# Nanobody variants against a braconid odorant-binding protein

The starting design is a 117-residue nanobody (VHH) that sits against a largely helical surface of its target, an odorant-binding protein from Braconidae. All structures and binding outcomes described here are computed predictions, and none comes from an experiment.

Target sequence: MAKFLLSFVNILLLVAYVQSGPVPEEFLDVQPTIRATCVKESGIPSEDLVNKAAKGEFTDDPQLKCYLKCIFDQFRLVSKRGINFDAMLALSPPSMKESATKMIKECRETKGKEGDLCDLSYEVTKCLYNSNPETYFIL

Starting nanobody sequence: EVQLVESGGGLVQPGRSLTLSCAASGFPFSSFFMGWYRQAPGKQRELVAAILGDKPSYADSVKGRFTISRDNAKNSIYLQMNSLRPEDTALYYCAAIKMYEGLRRYWGQGTQVTVSS

This is the structural model for those sequences.
């Protein structure tokens, strides 16, 4: 019993260190440049909507949706064929592989509006948040 | 074979300027995140300046003093360092990051910058 409780507590503590919003260390050095790029590409007027989405508040805003698509573009995770979930899993940090596997399994069938990759990216991002808010992050 | 070769380091007095260069080969230069990192003795390596496409980014400690630039025709990035301070003393590394292959990082050998009177 104590070993299982310690195991669950350790998992919860690791998830607590990766709170809603925290960017994994593997991305910290690249995050400012990627964010600046995608703010410009999407035309989003400020980072406020991005910061709200990082906390799970998803405003229904076309520029936010295209910001999120831009993030996936930087990692070649989106194309006219949709979201490449296998590549997304491969990109995930080792410390998050188990959580990411579950999140991707739950979200792999997510659909957006036909032909709208920005909407698809938005819906996938919302699904990832809802699947595991404590592991979820955005750049 | 990915190769990154830094140059331009040296000993300079505080307040002076220095330009670092990094020549890259062995990869599609324009598709990589490129950056300058530095490591002072006893400290962790830190990102100083980065460029992705034509969008630069800087650490707060160097904003307004350092400028990163990219020349795709020469497969090179540069770091113009103005108003140098003793705390800028470090081994400076050029890095390339393949964003779509797990953020795999490639490093040069480093070039020493020493700012001292």
């Amino acid at each position: 019993m104590a070993k299982f409780l310690l195991s669950f507590v350790n998992i919860l503590l690791l998830v607590a260190y990766v709170q809603s919003g925290p960017v994994p260390e593997e991305f910290l050095d690249v995050q400012p440049t990627i964010r600046a790029t995608c703010v410009k590409e999407s035309g989003i007027p400020s980072e406020d909507l991005v910061n709200k989405a990082a906390k799970g508040e998803f405003t229904d805003d076309p520029q936010l949706k295209c910001y999120l698509k831009c993030i996936f573009d930087q990692f070649r995770l989106v194309s006219k064929r949709g979201i490449n979930f296998d590549a997304m899993l491969a990109l995930s940090p080792p410390s998050m592989k188990e959580s990411a596997t579950k999140m991707i399994k739950e979200c792999r069938e997510t659909k957006g509006k036909e032909g709208d990759l920005c909407d698809l990216s938005y819906e996938v991002t919302k699904c990832l948040y809802n699947s595991n808010p404590e592991t979820y992050f955005i750049l | 074979e990915v190769q990154l070769v830094e140059s331009g380091g040296g000993l300079v007095q505080p307040g002076r300027s220095l330009t670092l260069s990094c020549a890259a080969s062995g990869f599609p230069f324009s598709s990589f995140f490129m950056g300058w990192y530095r490591q002072a003795p006893g400290k962790q390596r830190e990102l100083v300046a980065a460029i992705l496409g034509d969008k630069p980014s800087y650490a707060d400690s160097v904003k307004g003093r350092f400028t990163i630039s990219r020349d795709n025709a020469k497969n090179s990035i540069y770091l113009q360092m103005n108003s140098l301070r003793p705390e800028d003393t470090a081994l400076y590394y050029c890095a390339a990051i393949k964003m779509y292959e797990g953020l795999r990082r490639y490093w040069g050998q480093g070039t020493q910058v020493t700012v001292s009177s």

Residues are numbered sequentially along each chain, without an antibody numbering scheme. In the binder's CDR3 loop, Met99 lies against target Val30, Ile34 and Phe75, Tyr100 against target Arg76, and Leu103 against target Phe27 and Phe75. Phe33 of CDR1 and Lys55 and Ser57 of CDR2 line the target's helical stretch from Val30 to Lys40. Binder Tyr37 and Arg105 make polar contacts with target Asp29.

Each mutant is compared with the template, the best design so far, which is initially this starting sequence.

## Lys55→Thr

Lys55 in CDR2 rests against target Thr37 and Lys40. With threonine in its place, the mutant is superior by the score and becomes the template.

Thr55 touches target Ala36 and Thr37. Binder Leu52 gains contacts with target Ile34 and Thr37, and binder Met99 with target Gln74. A short, neutral side chain probably relieves repulsion between the two lysines and lets the loop settle closer.

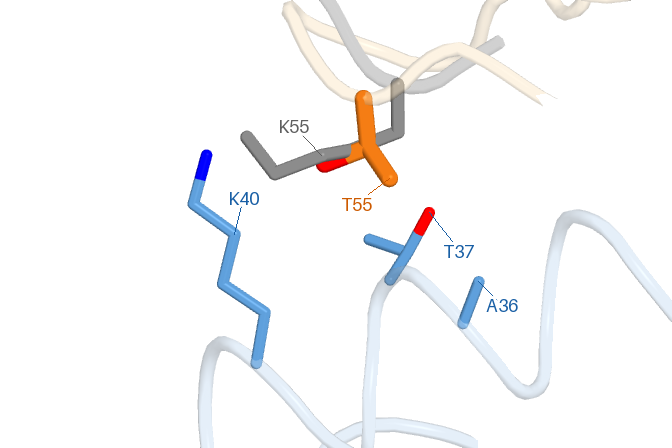
Lys55→Thr, with the old side chain in gray, the new one in orange, and target Ala36, Thr37 and Lys40 in blue. Only one of the repeated predictions is pictured each time, with dashes for its possible hydrogen bonds; the text counts only contacts that most of the models share.

## Ser31→Glu

Ser31 in CDR1 has no stable contact with the target. Glutamate leaves the score about level, and the template stands.

Glu31 forms a salt bridge with target Arg76. The attraction may only just repay the cost of stripping water from two charged groups.

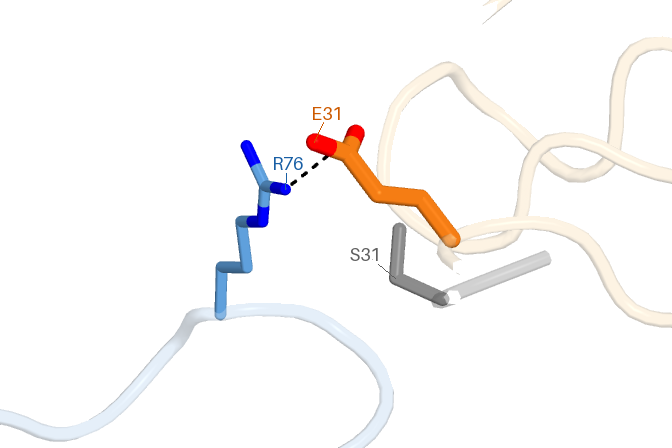
Ser31→Glu beside target Arg76.

## Met99→Leu

In the template, Met99 of CDR3 contacts target Ile34, Gln74 and Phe75. Leucine proves superior by the score and is carried forward.

Leu99 keeps those partners and adds target Val30. Branched and less flexible than methionine, it probably fits this mostly nonpolar patch while giving up less freedom of movement.

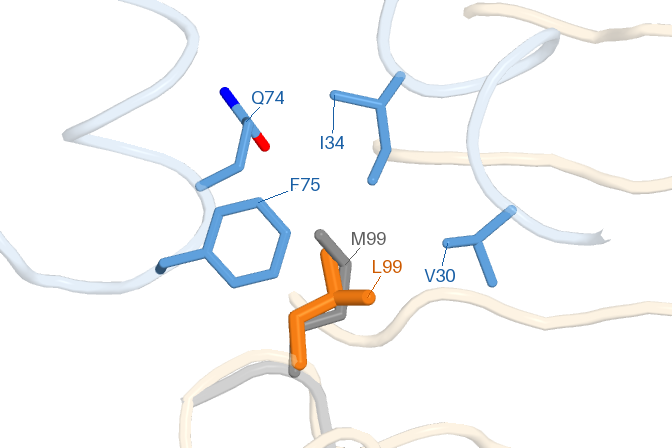
Met99→Leu among target Val30, Ile34, Gln74 and Phe75.

## Phe33→Met

The ring of Phe33 in CDR1 lies on target Val30 and Thr33. By the score, the methionine mutant is superior, and it takes over as the template.

Met33 retains both contacts and reaches target Ile34. Elsewhere, binder Leu99 and Leu103 lose touch with target Val30, and binder Tyr100 with target Phe75. An aliphatic chain may follow the helix surface better than a rigid ring, enough to outweigh these losses.

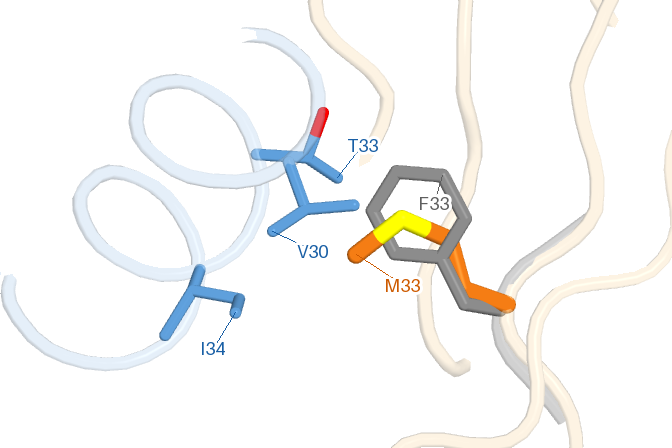
Phe33→Met against target Val30, Thr33 and Ile34.

## Gly102→Ala

Gly102 in CDR3 only grazes target Leu91. Adding a methyl group gives a mutant that is inferior by the score, so glycine stays.

Ala102 is just as marginal a contact. Binder Tyr100 and Leu103 both gain contact with target Phe75, and Tyr100 forms a hydrogen bond to target Arg76. These gains do not explain the decline; the loop may need the backbone freedom of glycine.

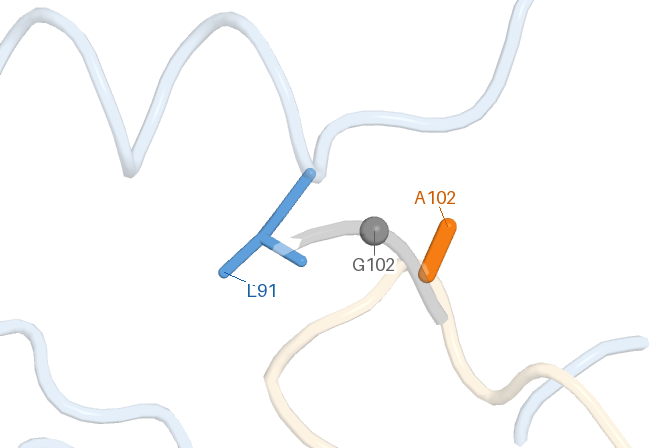
Gly102→Ala near target Leu91.

## Tyr100→Ala

Tyr100 in CDR3 leans on target Arg76. Cut back to alanine, the mutant is inferior by the score and is set aside.

Ala100 still touches that arginine, and binder Leu103 picks up target Phe75. A lone methyl group probably covers too little surface here.

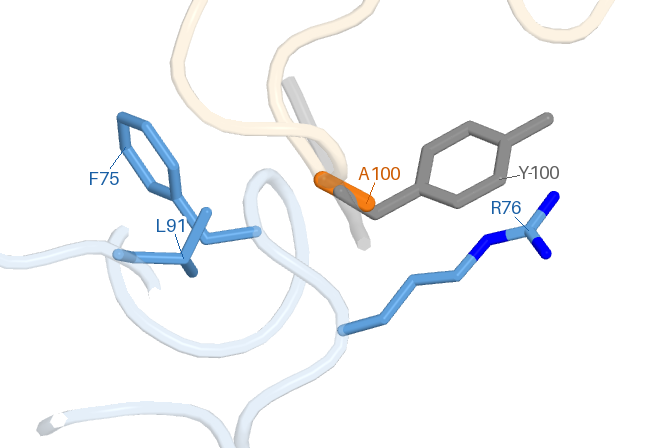
Tyr100→Ala with target Phe75, Arg76 and Leu91.

## Leu99→Asp

Binder Leu99 nestles against target Ile34, Gln74 and Phe75. The aspartate mutant is far inferior by the score, and leucine remains.

Asp99 trades all that packing for a salt bridge with target Arg76, while binder Leu103 gains target Phe75. A carboxylate is probably a poor match for the nonpolar patch, and the ion pair appears unable to compensate.

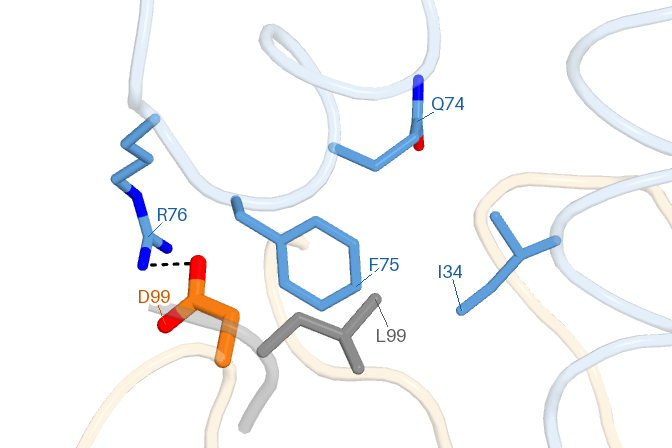
Leu99→Asp with target Ile34, Gln74, Phe75 and Arg76.

## Ala50→Ser

Ala50 in CDR2 sits against target Thr33. The score hardly distinguishes serine from alanine, so the template is unchanged.

Ser50 forms a hydrogen bond with the same threonine. Both hydroxyls could otherwise bond to water, which may explain the even exchange.

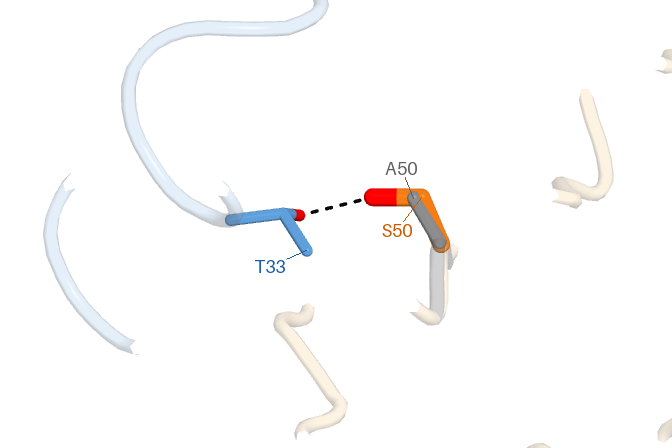
Ala50→Ser next to target Thr33.

## Leu99→Trp

This edit puts the largest side chain where binder Leu99 meets target Ile34, Gln74 and Phe75. By the score the result is far inferior, and the template keeps leucine.

Trp99 contacts target Ile34 and Phe75 and hydrogen-bonds to the backbone of Gln74. Binder Tyr100 gains target Phe75, but binder Leu52 loses target Ile34 and Gln74. The bulky indole probably crowds CDR2 away from the patch.

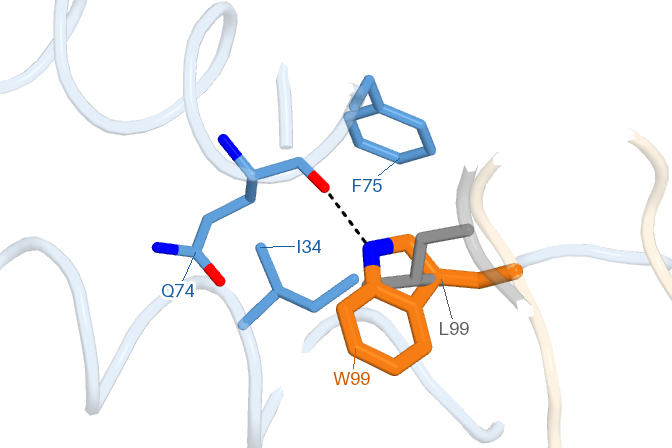
Leu99→Trp against target Ile34, Gln74 and Phe75.

## Tyr100→Val

Valine now replaces binder Tyr100, whose partner is target Arg76. The two designs score about equally, and tyrosine is retained.

Val100 touches target Phe75 as well as Arg76. Taken with the alanine mutant, this suggests that the position needs some bulk but can do without a ring.

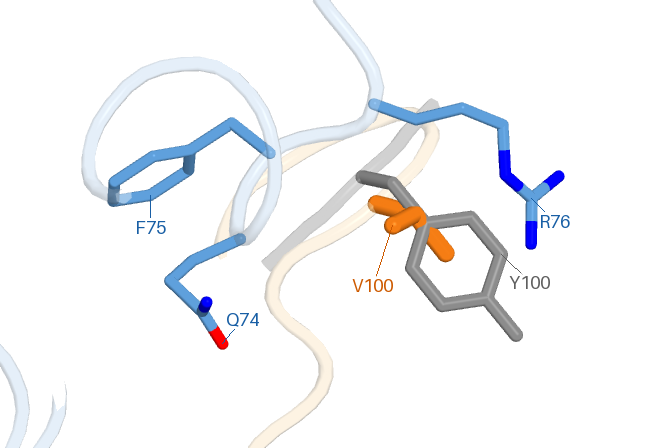
Tyr100→Val with target Gln74, Phe75 and Arg76.

## Ile51→Ser

Ile51 in CDR2 just brushes target Thr33. Serine makes little difference to the score and is not adopted.

Ser51 has no lasting target contact. The isoleucine probably contributes little to the interface, leaving little to lose.

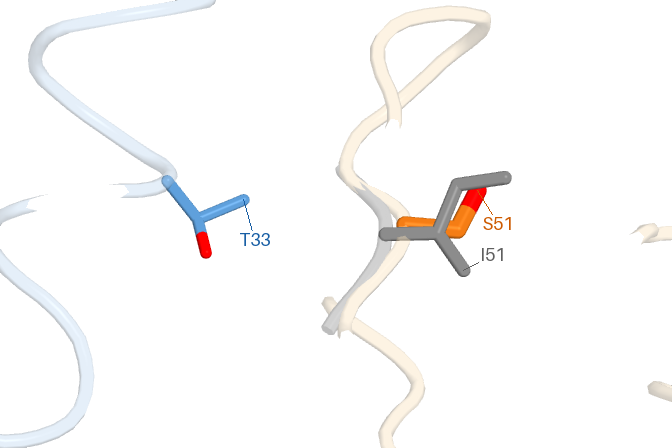
Ile51→Ser near target Thr33.

## Arg105→Val

Arg105 in CDR3 forms a salt bridge with target Asp29 and a hydrogen bond to the backbone of target Glu26. Valine is inferior by the score, so arginine stays.

Val105 makes no consistent contact with the target, although binder Leu99 regains target Val30. The likely cause is the loss of both polar links, which a short hydrocarbon cannot supply.

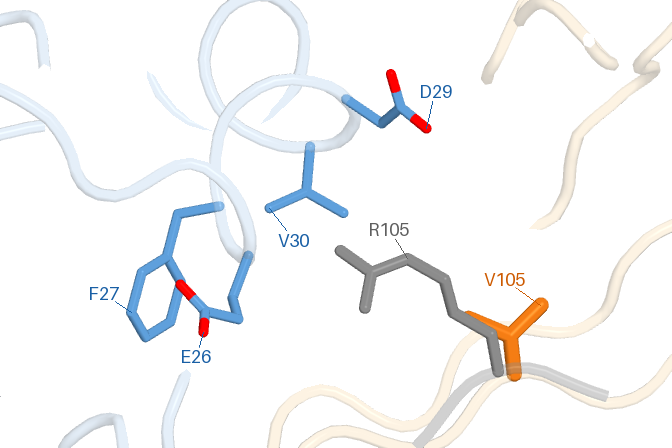
Arg105→Val with target Glu26, Phe27, Asp29 and Val30.

## Ile51→Thr

Binder Ile51, in glancing contact with target Thr33, is exchanged for another β-branched residue. The mutant scores on a par with the template and does not displace it.

Thr51 touches the same residue just as lightly. As with serine, the side chain seems too peripheral to matter much.

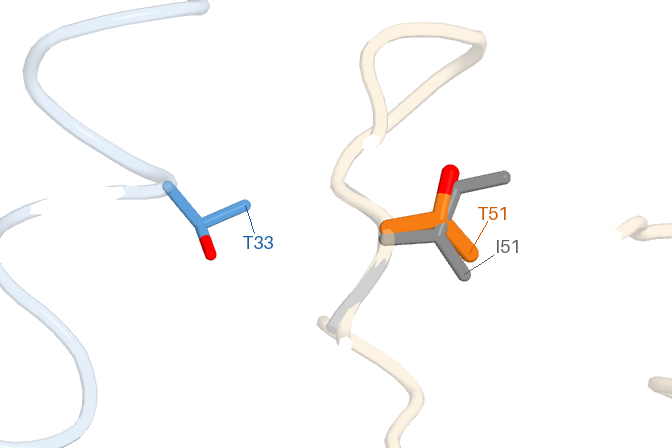
Ile51→Thr near target Thr33.

## Met33→Leu

Binder Met33 spans target Val30, Thr33 and Ile34. With leucine the score is essentially unchanged, and methionine is kept.

Leu33 holds target Val30 and Thr33 but not Ile34, and framework Leu47 of the binder loses target Asp29. Methionine's advantage over phenylalanine may therefore owe more to its aliphatic shape than to its extra contact.

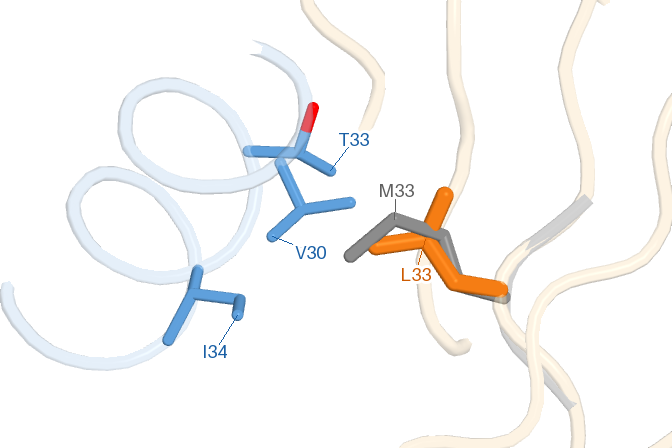
Met33→Leu against target Val30, Thr33 and Ile34.

## Leu52→Ile

Leu52 in CDR2 contacts target Ile34, Thr37 and Gln74. Its isomer is comparable by the score, leaving the template as it is.

Ile52 lies on target Thr33 and Ile34. Binder Leu99 regains target Val30, while binder Met33 loses target Ile34. The packing appears to be redistributed with no net benefit.

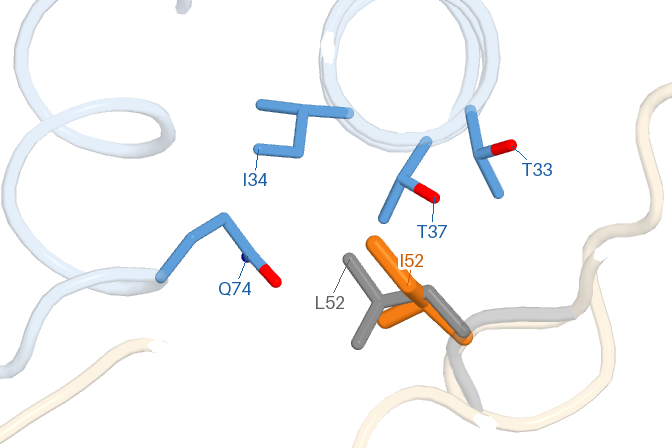
Leu52→Ile among target Thr33, Ile34, Thr37 and Gln74.

## Ser57→His

Ser57 in CDR2 touches target Thr33. Histidine is neither superior nor inferior by the score and is not carried forward.

His57 keeps that contact and extends to target Pro32, while binder Leu47 parts from target Asp29. The gain and loss may cancel.

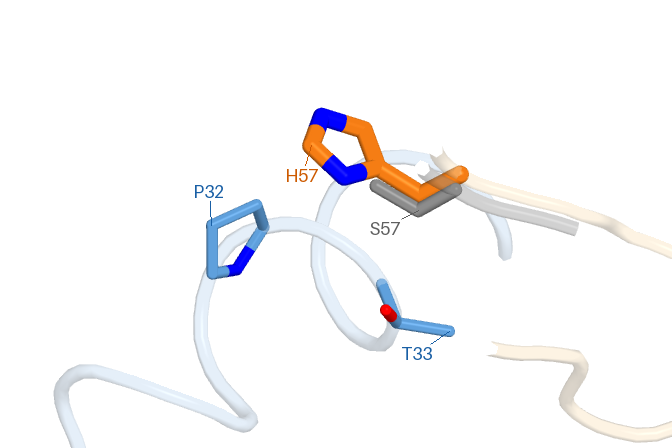
Ser57→His beside target Pro32 and Thr33.

## Thr55→Val

Binder Thr55 rests on target Ala36 and Thr37. Swapping its hydroxyl for a methyl group yields a similar score, so threonine remains.

Val55 keeps both partners and adds target Lys40. Compactness and lack of charge seem to matter more here than the hydroxyl.

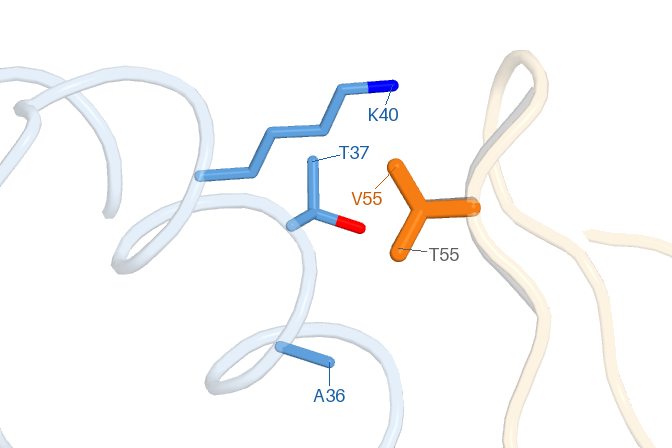
Thr55→Val with target Ala36, Thr37 and Lys40.

## Ser31→Gly

In the current template, binder Ser31 makes only faint contact with target Arg76. Removing its side chain leaves the score much the same, and the template holds.

Gly31 has no persistent target contact. Together with the glutamate mutant, this suggests that the position contributes little.

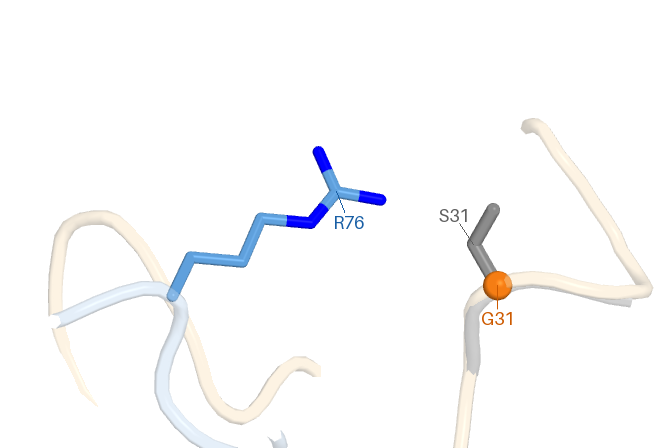
Ser31→Gly near target Arg76.

## Lys55→Thr + Met99→Leu + Phe33→Met

The best design in the series combines these three edits. It is far superior to the starting design by the score, and its interface is predicted with confidence.

Final nanobody sequence: EVQLVESGGGLVQPGRSLTLSCAASGFPFSSFMMGWYRQAPGKQRELVAAILGDTPSYADSVKGRFTISRDNAKNSIYLQMNSLRPEDTALYYCAAIKLYEGLRRYWGQGTQVTVSS

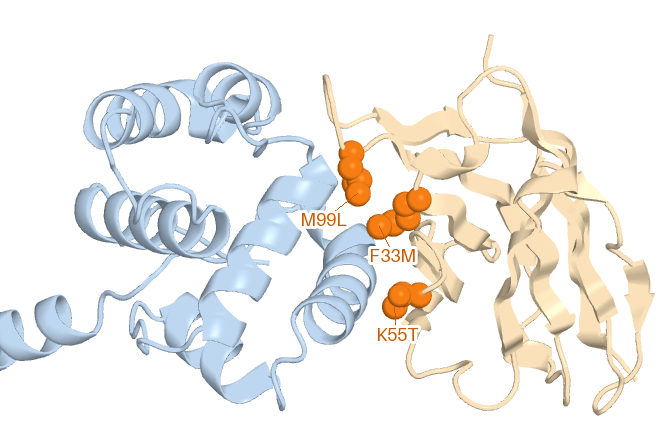
The whole final complex, with the target in pale blue, the binder in pale orange, and the side chains that differ from the start as orange spheres.

## What this target wants from a binder

The predictions favor medium-sized aliphatic side chains over the target patch formed by Val30, Ile34, Gln74 and Phe75. On the binder, that means leucine at 99, methionine or leucine at 33, and leucine or isoleucine at 52. Position 99 is the most sensitive of those varied, with both charged aspartate and bulky tryptophan strongly disfavored.

Around this core, the predictions favor binder Arg105, which pairs with target Asp29 alongside binder Tyr37. They also favor a compact, neutral residue at binder position 55 near target Lys40, more bulk than alanine at 100, and glycine over alanine at 102.

Binder positions 31, 50, 51 and 57 tolerate the substitutions tried, but the new salt bridge at 31 and hydrogen bond at 50 bring no clear gain in predicted binding. The change most to be avoided is one that buys a polar contact at the expense of the nonpolar core.